Substitutions in a nanobody against a Phormidium DUF4327 protein

Target, a DUF4327 domain-containing protein from Phormidium (possibly one domain of it): MNHQVIHPMVKVQRQVRSLVDSEIVKPGDRIWKIAFLFGDDWTRIKQELLEFEFSMQDPLSELLAVEVWEEEDE

Starting nanobody: QVQLVESGGGLVQAGGSLRLSCAASGRTSSIAAMGWFRQAQGKEREFVATILFDDGDTYYTNSVKGRFTISRDDATNTVYLQMNSLKPEDTAIYYCAAGGFDEDDSDNEAGFERYWGQGTQVTVSS

Structure prediction before any mutation:
Amino acid sequence: MNHQVIHPMVKVQRQVRSLVDSEIVKPGDRIWKIAFLFGDDWTRIKQELLEFEFSMQDPLSELLAVEVWEEEDE
Amino acid sequence: QVQLVESGGGLVQAGGSLRLSCAASGRTSSIAAMGWFRQAQGKEREFVATILFDDGDTYYTNSVKGRFTISRDDATNTVYLQMNSLKPEDTAIYYCAAGGFDEDDSDNEAGFERYWGQGTQVTVSS
Repeated sequence: MNHQVIHPMVKVQRQVRSLVDSEIVKPGDRIWKIAFLFGDDWTRIKQELLEFEFSMQDPLSELLAVEVWEEEDE
Repeated sequence: QVQLVESGGGLVQAGGSLRLSCAASGRTSSIAAMGWFRQAQGKEREFVATILFDDGDTYYTNSVKGRFTISRDDATNTVYLQMNSLKPEDTAIYYCAAGGFDEDDSDNEAGFERYWGQGTQVTVSS
């Protein structure tokens, strides 16, 4: 429960999902288009995207589809 | 590699208007977007308005829709932010930003970079 470690990519996915749900961006938009929708957080978000080997030209839907395991095996 | 020069900030009464300008120079062929962000005292820098260079699409944060208009002069790589019906809540340092890909990197593996101006103060008094 509150002892789960939240993976940084899950945080990015939640932020992007919020933008999509608000109709600010579309799932088919390229990832780089969100760069101008984040303030100082973009530096960290970009690092996570590059670590998952995303291209800035990939659609947001691919970012949202990543399965990241947050659950503890305990 | 990209320099941004902002102008147009100042003090204005609520309900008034201002027009911000931002001129990009340097390696401007790599620019894919330009936009405006703002930072009020004690808050994080937030997105205000963006214009994409590929198709001219514009994006606005909800609090400025219908009041602010971003536009671009393609010939000069200059963007403008027309700010109408200003409210005290619009008081902030406004930053011009440009973003792009390094065109010397033919595969764009370096990712998307953002460049910032030094900011211009906009103060809206009641």

The site includes the target's helical residues W32, K33, A35, F36, W42 and K46, with loop residues such as I24, D29, D40 and M56. At the start, the nanobody's CDR loops and framework gather around target W32 and F36, while its R45 and E113 form salt bridges with target D40 and K46. Numbering is sequential along each chain, not by an antibody scheme.

All structures here, and all judgments of whether binding rises, falls or holds, come from computation rather than measurement. Each candidate is compared with the parent sequence, the best design so far. Substitutions are always in the nanobody.

What does A110N/R114M do in CDR3? Prediction: the pair is helpful. Binder N110 gains a backbone hydrogen bond to target K46, which A110 only grazed. M114 gives up arginine's hydrogen bonds to the target backbone but still packs against target A35, F36 and W42, a nonpolar patch that plausibly suits methionine. Both substitutions enter the parent sequence.

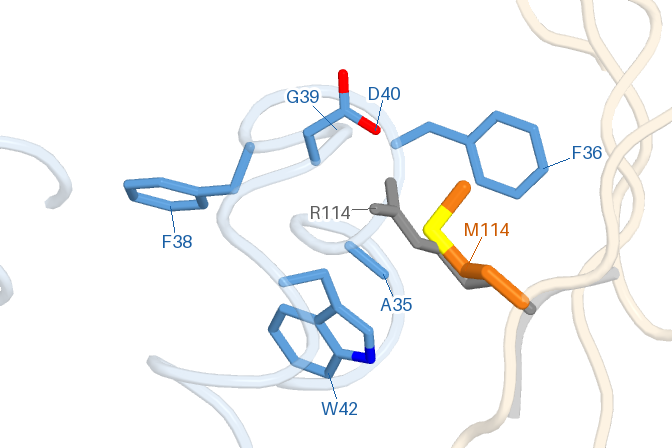
R114M beside target A35, F36, G39 and W42, with the old side chain gray, the new one orange and target residues blue. Each close-up shows one of several predicted models, with close polar atoms joined by dashes; the discussion ignores those that don't recur across predictions.

How does A97G/F112L, also in CDR3, fare? Prediction: affinity decreases sharply. Binder F112 lay against target W32, A35, F36, W42 and M56, whereas leucine keeps only W32 and A35. G97 loses alanine's packing on target F36. Shrinking both side chains probably leaves the hydrophobic center underfilled, and the parent sequence stays.

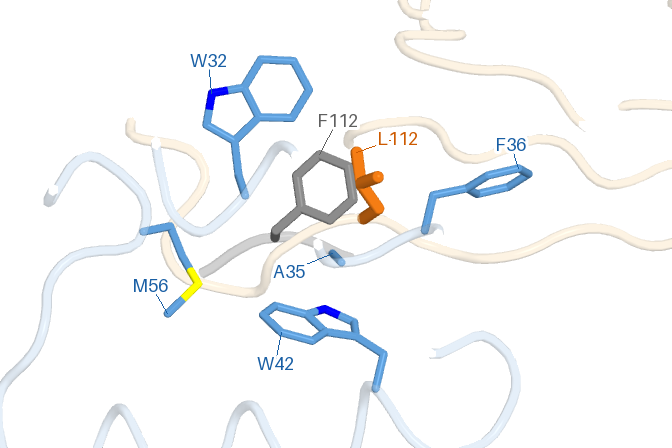
F112L with target W32, A35, F36, W42 and M56.

What follows from A32P/G111D, in CDR1 and CDR3? Prediction: the pair is harmful. Binder P32 rests on target W32 as alanine did, and D111 gains a salt bridge to target K46. However, binder D54 leaves target W32, and binder D55 loses its bridge to target K33. Those losses may outweigh the new charge pair.

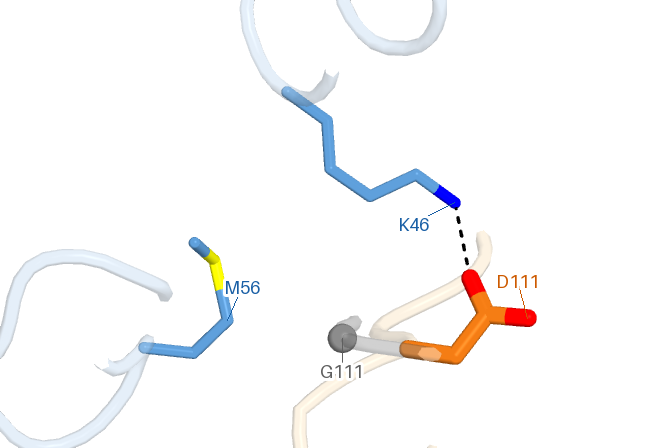
G111D with target K46 and M56.

What about A97R/G111S in CDR3? Prediction: the change is unfavorable. Binder R97 keeps the contact with target F36 and adds a hydrogen bond to the backbone of target G39, while S111 remains marginal. Binder F47 and D54 come off target F36 and W32, respectively, suggesting that the surrounding fit is disturbed.

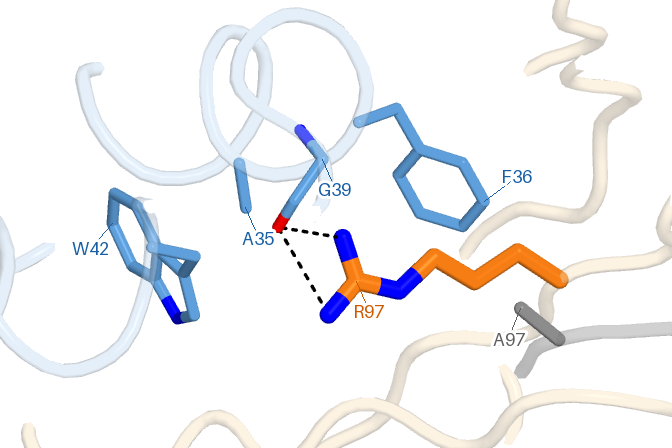
A97R with target A35, F36, G39 and W42.

Where does A98V/F112L in CDR3 lead? Prediction: affinity decreases. Binder V98 hardly reaches target F36, just like alanine. L112 keeps the backbone hydrogen bond to target W42, but its packing is reduced to target W32. Leucine seems a poor replacement for the broad aromatic ring.

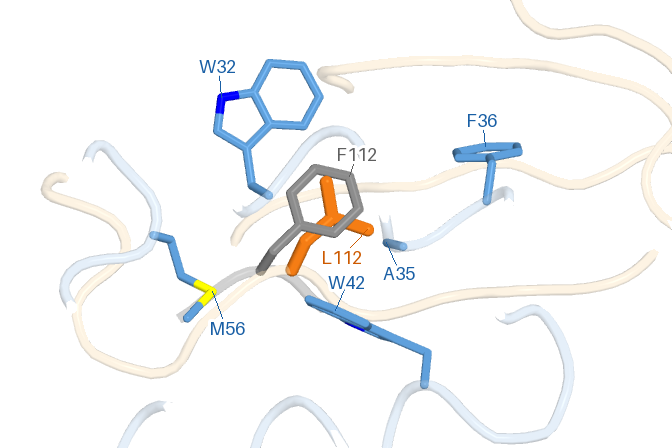
F112L with target W32, A35, F36, W42 and M56.

What is the effect of L52E/G99L, in CDR2 and CDR3? Prediction: the pair is harmless but brings no clear gain. Binder E52 adds a salt bridge to target K33, on which leucine only packed. L99 reaches target W32, A35 and F36, where glycine offered almost nothing. Binder D54 and F101 lose target W32, perhaps offsetting these gains. Neither substitution is kept.

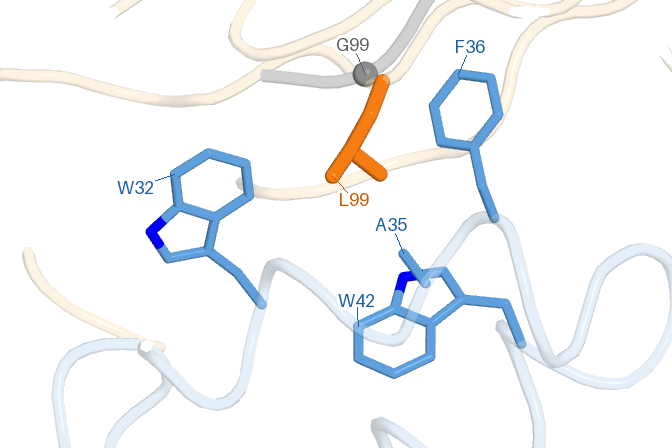
G99L with target W32, A35, F36 and W42.

How does T50I/A98F, in CDR2 and CDR3, compare? Prediction: it is harmful. Binder I50 packs on target F36 as threonine did, and F98 is as peripheral to that ring as alanine was. The contacts do not explain the decline.

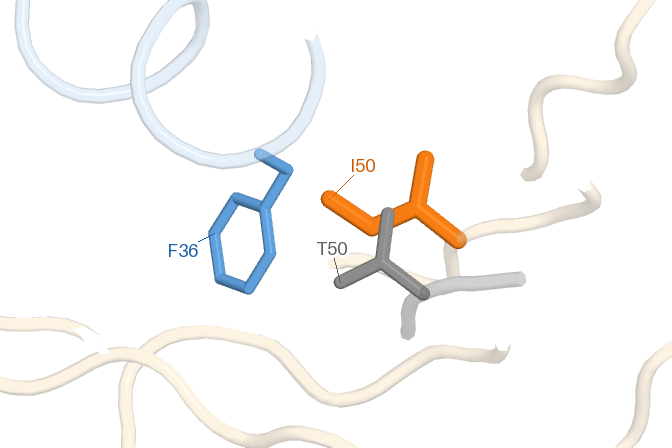
T50I with target F36.

What happens with M34Q/D54N, in CDR1 and CDR2? Prediction: affinity decreases. Binder residue 34 only skims target F36 in either form. D54 packed on target W32 and formed a salt bridge with target K33, and neutral asparagine does neither. The lost charge is a likely cause, though M34Q may contribute.

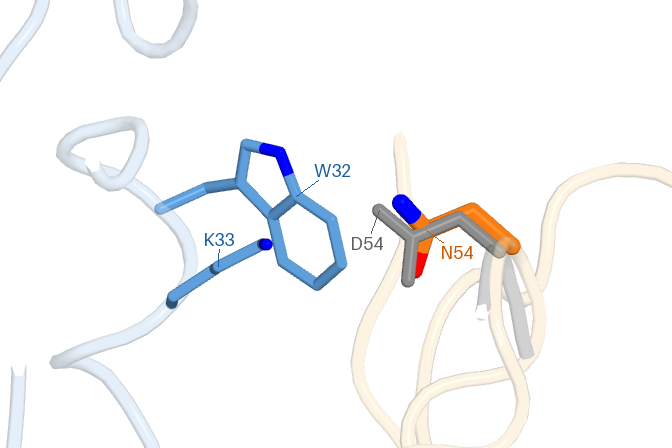
D54N with target W32 and K33.

And G35M/Y59R, in CDR1 and CDR2? Prediction: the pair is unfavorable. Binder M35 gains packing on target F36. R59 stays against target I24, as tyrosine did, adding a hydrogen bond to its backbone and a salt bridge to target D29. But it also brings positive charge near target K26 and K33, and binder D55 loses its bridge to K33, which may cost more than is gained.

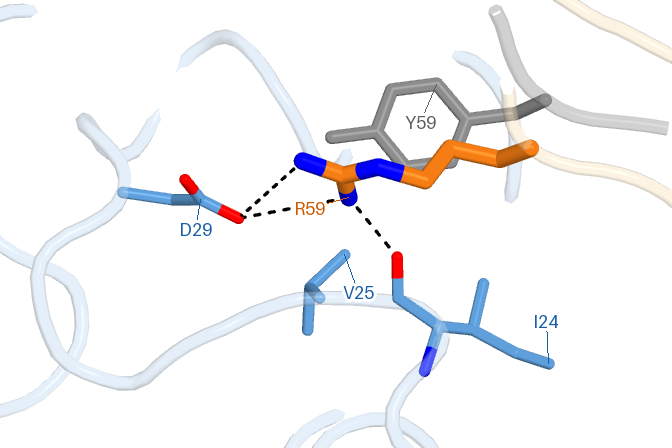
Y59R with target I24, V25 and D29.

What does F101L/F112V do in CDR3? Prediction: it is strongly harmful. Binder L101 no longer packs on target W32 or M56. V112 retains target W32, A35 and W42 but misses F36 and M56. Replacing both rings with smaller side chains apparently uncovers too much nonpolar surface.

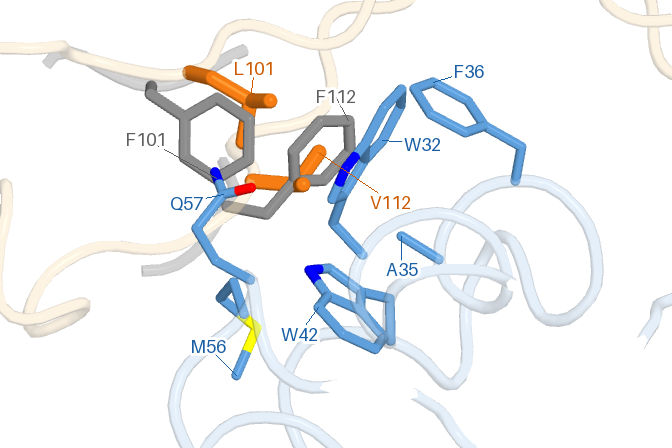
F101L and F112V with target W32, A35, F36, W42, M56 and Q57.

How does D57R/F101R, in CDR2 and CDR3, turn out? Prediction: affinity is essentially unchanged. Binder D57 had little contact, whereas R57 forms a salt bridge with target D29, albeit near the like charge of target K33. R101 abandons target W32 and M56 and finds no stable partner. Gain and loss may cancel, and the parent sequence stays.

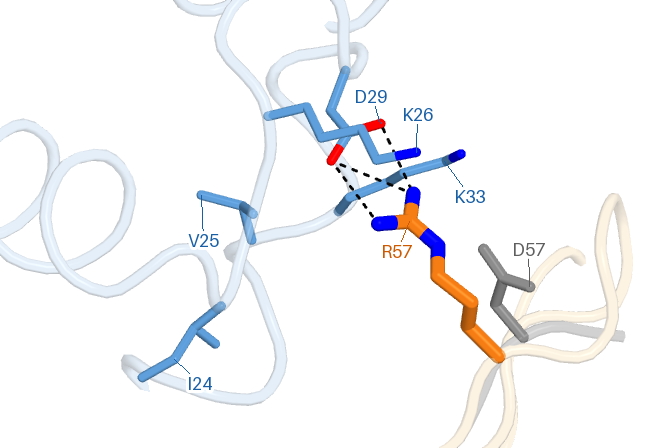
D57R with target I24, V25, K26, D29 and K33.

What comes of A32L/M114V, in CDR1 and CDR3? Prediction: the change is unfavorable. Binder L32 simply keeps alanine's contact with target W32. V114 falls short of the patch of target A35, F36 and W42 that methionine covered, so reach seems to matter here as well as hydrophobicity.

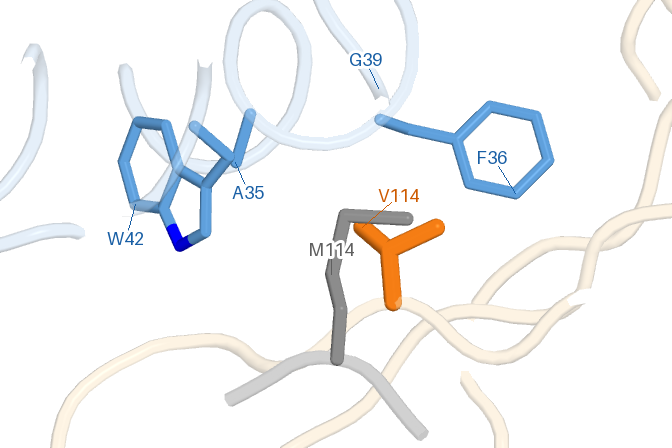
M114V with target A35, F36, G39 and W42.

What does L52F/G99L, in CDR2 and CDR3, bring? Prediction: affinity increases. Binder F52 extends leucine's packing on target K33 to target W32, and L99 again fills space beside target W32, A35 and F36. This candidate differs from L52E/G99L only at position 52, so with L99 present the model prefers an aromatic ring there to an acid. Both substitutions join the parent sequence.

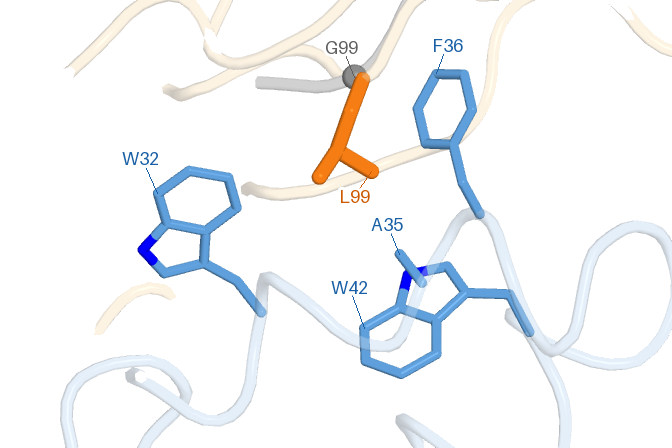
G99L with target W32, A35, F36 and W42.

How does A98I/F112L in CDR3 fare on this parent sequence? Prediction: it is harmful. Binder I98 remains at the fringe of target F36. L112 keeps phenylalanine's packing on target W32 and M56, and a backbone hydrogen bond to target K46 passes from binder G111 to L112. These contacts offer no clear explanation.

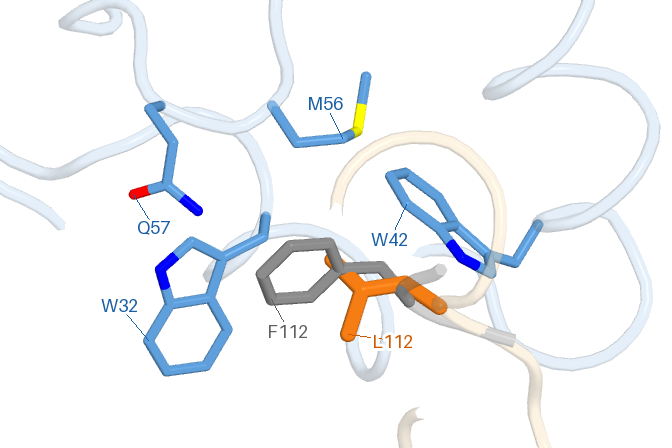
F112L with target W32, W42, M56 and Q57.

What about G35L/D57R, in CDR1 and CDR2? Prediction: the pair is favorable. Binder L35 packs on target F36, which glycine scarcely reached. Binder F52 and Y59 also meet that ring, while A33 and F37 withdraw. R57 bridges to target D29 despite nearby target K26 and K33, where aspartate had no lasting contact. Packing and charge pairing may both contribute, and both substitutions are carried forward.

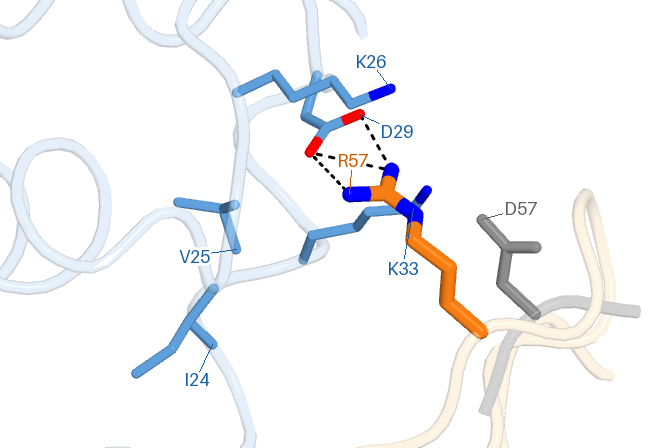
D57R with target I24, V25, K26, D29 and K33.

What follows from F52W/F112W, in CDR2 and CDR3? Prediction: the pair is helpful. Binder W52 keeps target W32, K33 and F36, reaches target V25, and hydrogen-bonds to the K33 backbone, as an indole can and a phenyl ring cannot. W112 retains phenylalanine's partners, target W32, W42, M56 and Q57. The new contacts belong to W52, but either ring could contribute. Both enter the parent sequence.

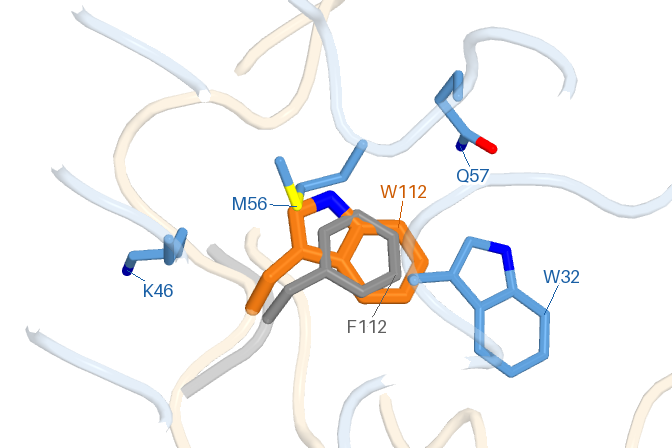
F112W with target W32, K46, M56 and Q57.

What is the effect of L99W/E109D in CDR3? Prediction: affinity decreases steeply. Binder W99 trades leucine's packing on target W32 and W42 for F36 and M56, plus a hydrogen bond to the W32 backbone. The shorter D109 largely loses target L50. In the framework, binder R45 loses its salt bridge to target D40, and F47 leaves target F36. Tryptophan may be too bulky here, shifting the whole fit.

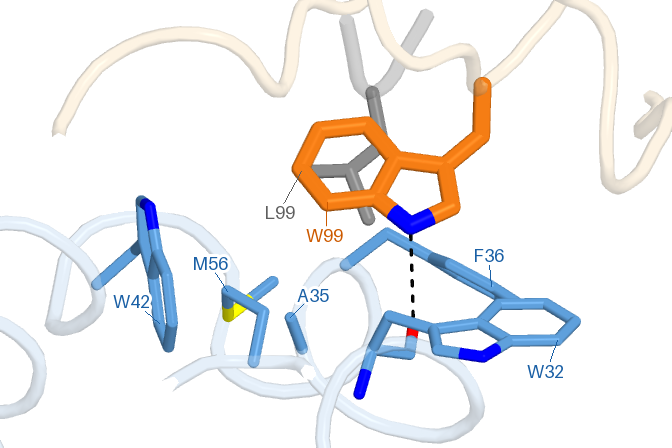
L99W with target W32, A35, F36, W42 and M56.

How does A32S/Y59D, in CDR1 and CDR2, compare? Prediction: it is unfavorable. Binder S32 preserves the contact with target W32. D59 still meets target I24 but loses tyrosine's packing on target F36. A short acid is probably ill suited to these nonpolar neighbors, so the parent sequence stays.

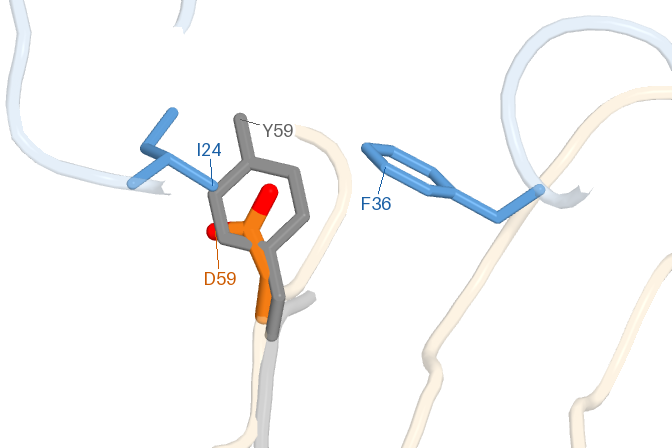
Y59D with target I24 and F36.

The best design overall carries G35L/L52W/D57R/G99L/A110N/F112W/R114M. It is predicted to bind far better than the starting nanobody, and its modelled interface is confident.

Final nanobody: QVQLVESGGGLVQAGGSLRLSCAASGRTSSIAAMLWFRQAQGKEREFVATIWFDDGRTYYTNSVKGRFTISRDDATNTVYLQMNSLKPEDTAIYYCAALGFDEDDSDNENGWEMYWGQGTQVTVSS

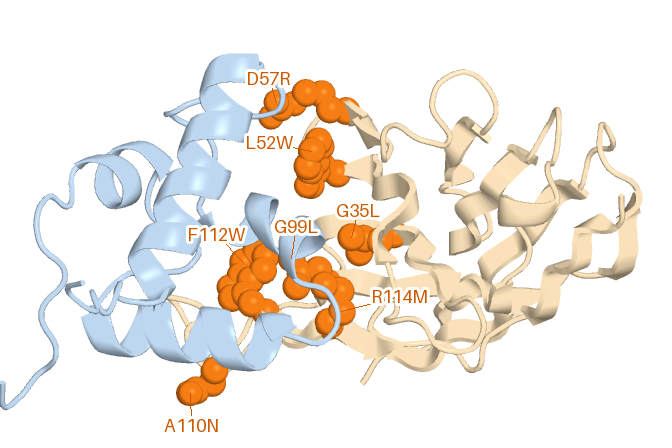
The final complex, with the target pale blue, the binder pale orange and side chains that differ from the start as orange spheres.

What does this target want from a binder? The predictions chiefly favor close nonpolar cover of target W32, A35, F36, W42 and M56. That means large aromatics at binder positions 52 and 112, leucines at 35 and 99, and a long, flexible side chain such as methionine at 114. Binder F47, T50 and Y59 complete the packing around target F36.

At the edges, the predictions favor complementary charges: binder D54 and D55 against target K33, R57 against target D29, R45 against target D40, and E113 against target K46. An added salt bridge did not reliably raise predicted affinity, especially when existing contacts were lost.

The computed outcomes argue against leucine or valine at binder position 112, valine at 114, tryptophan at 99, loss of the acid at 54, and a charge in place of Y59. Enlarging binder A98 or replacing A32 also appeared only in unfavorable candidates. Because every candidate changed two residues, these preferences for single positions remain inferences.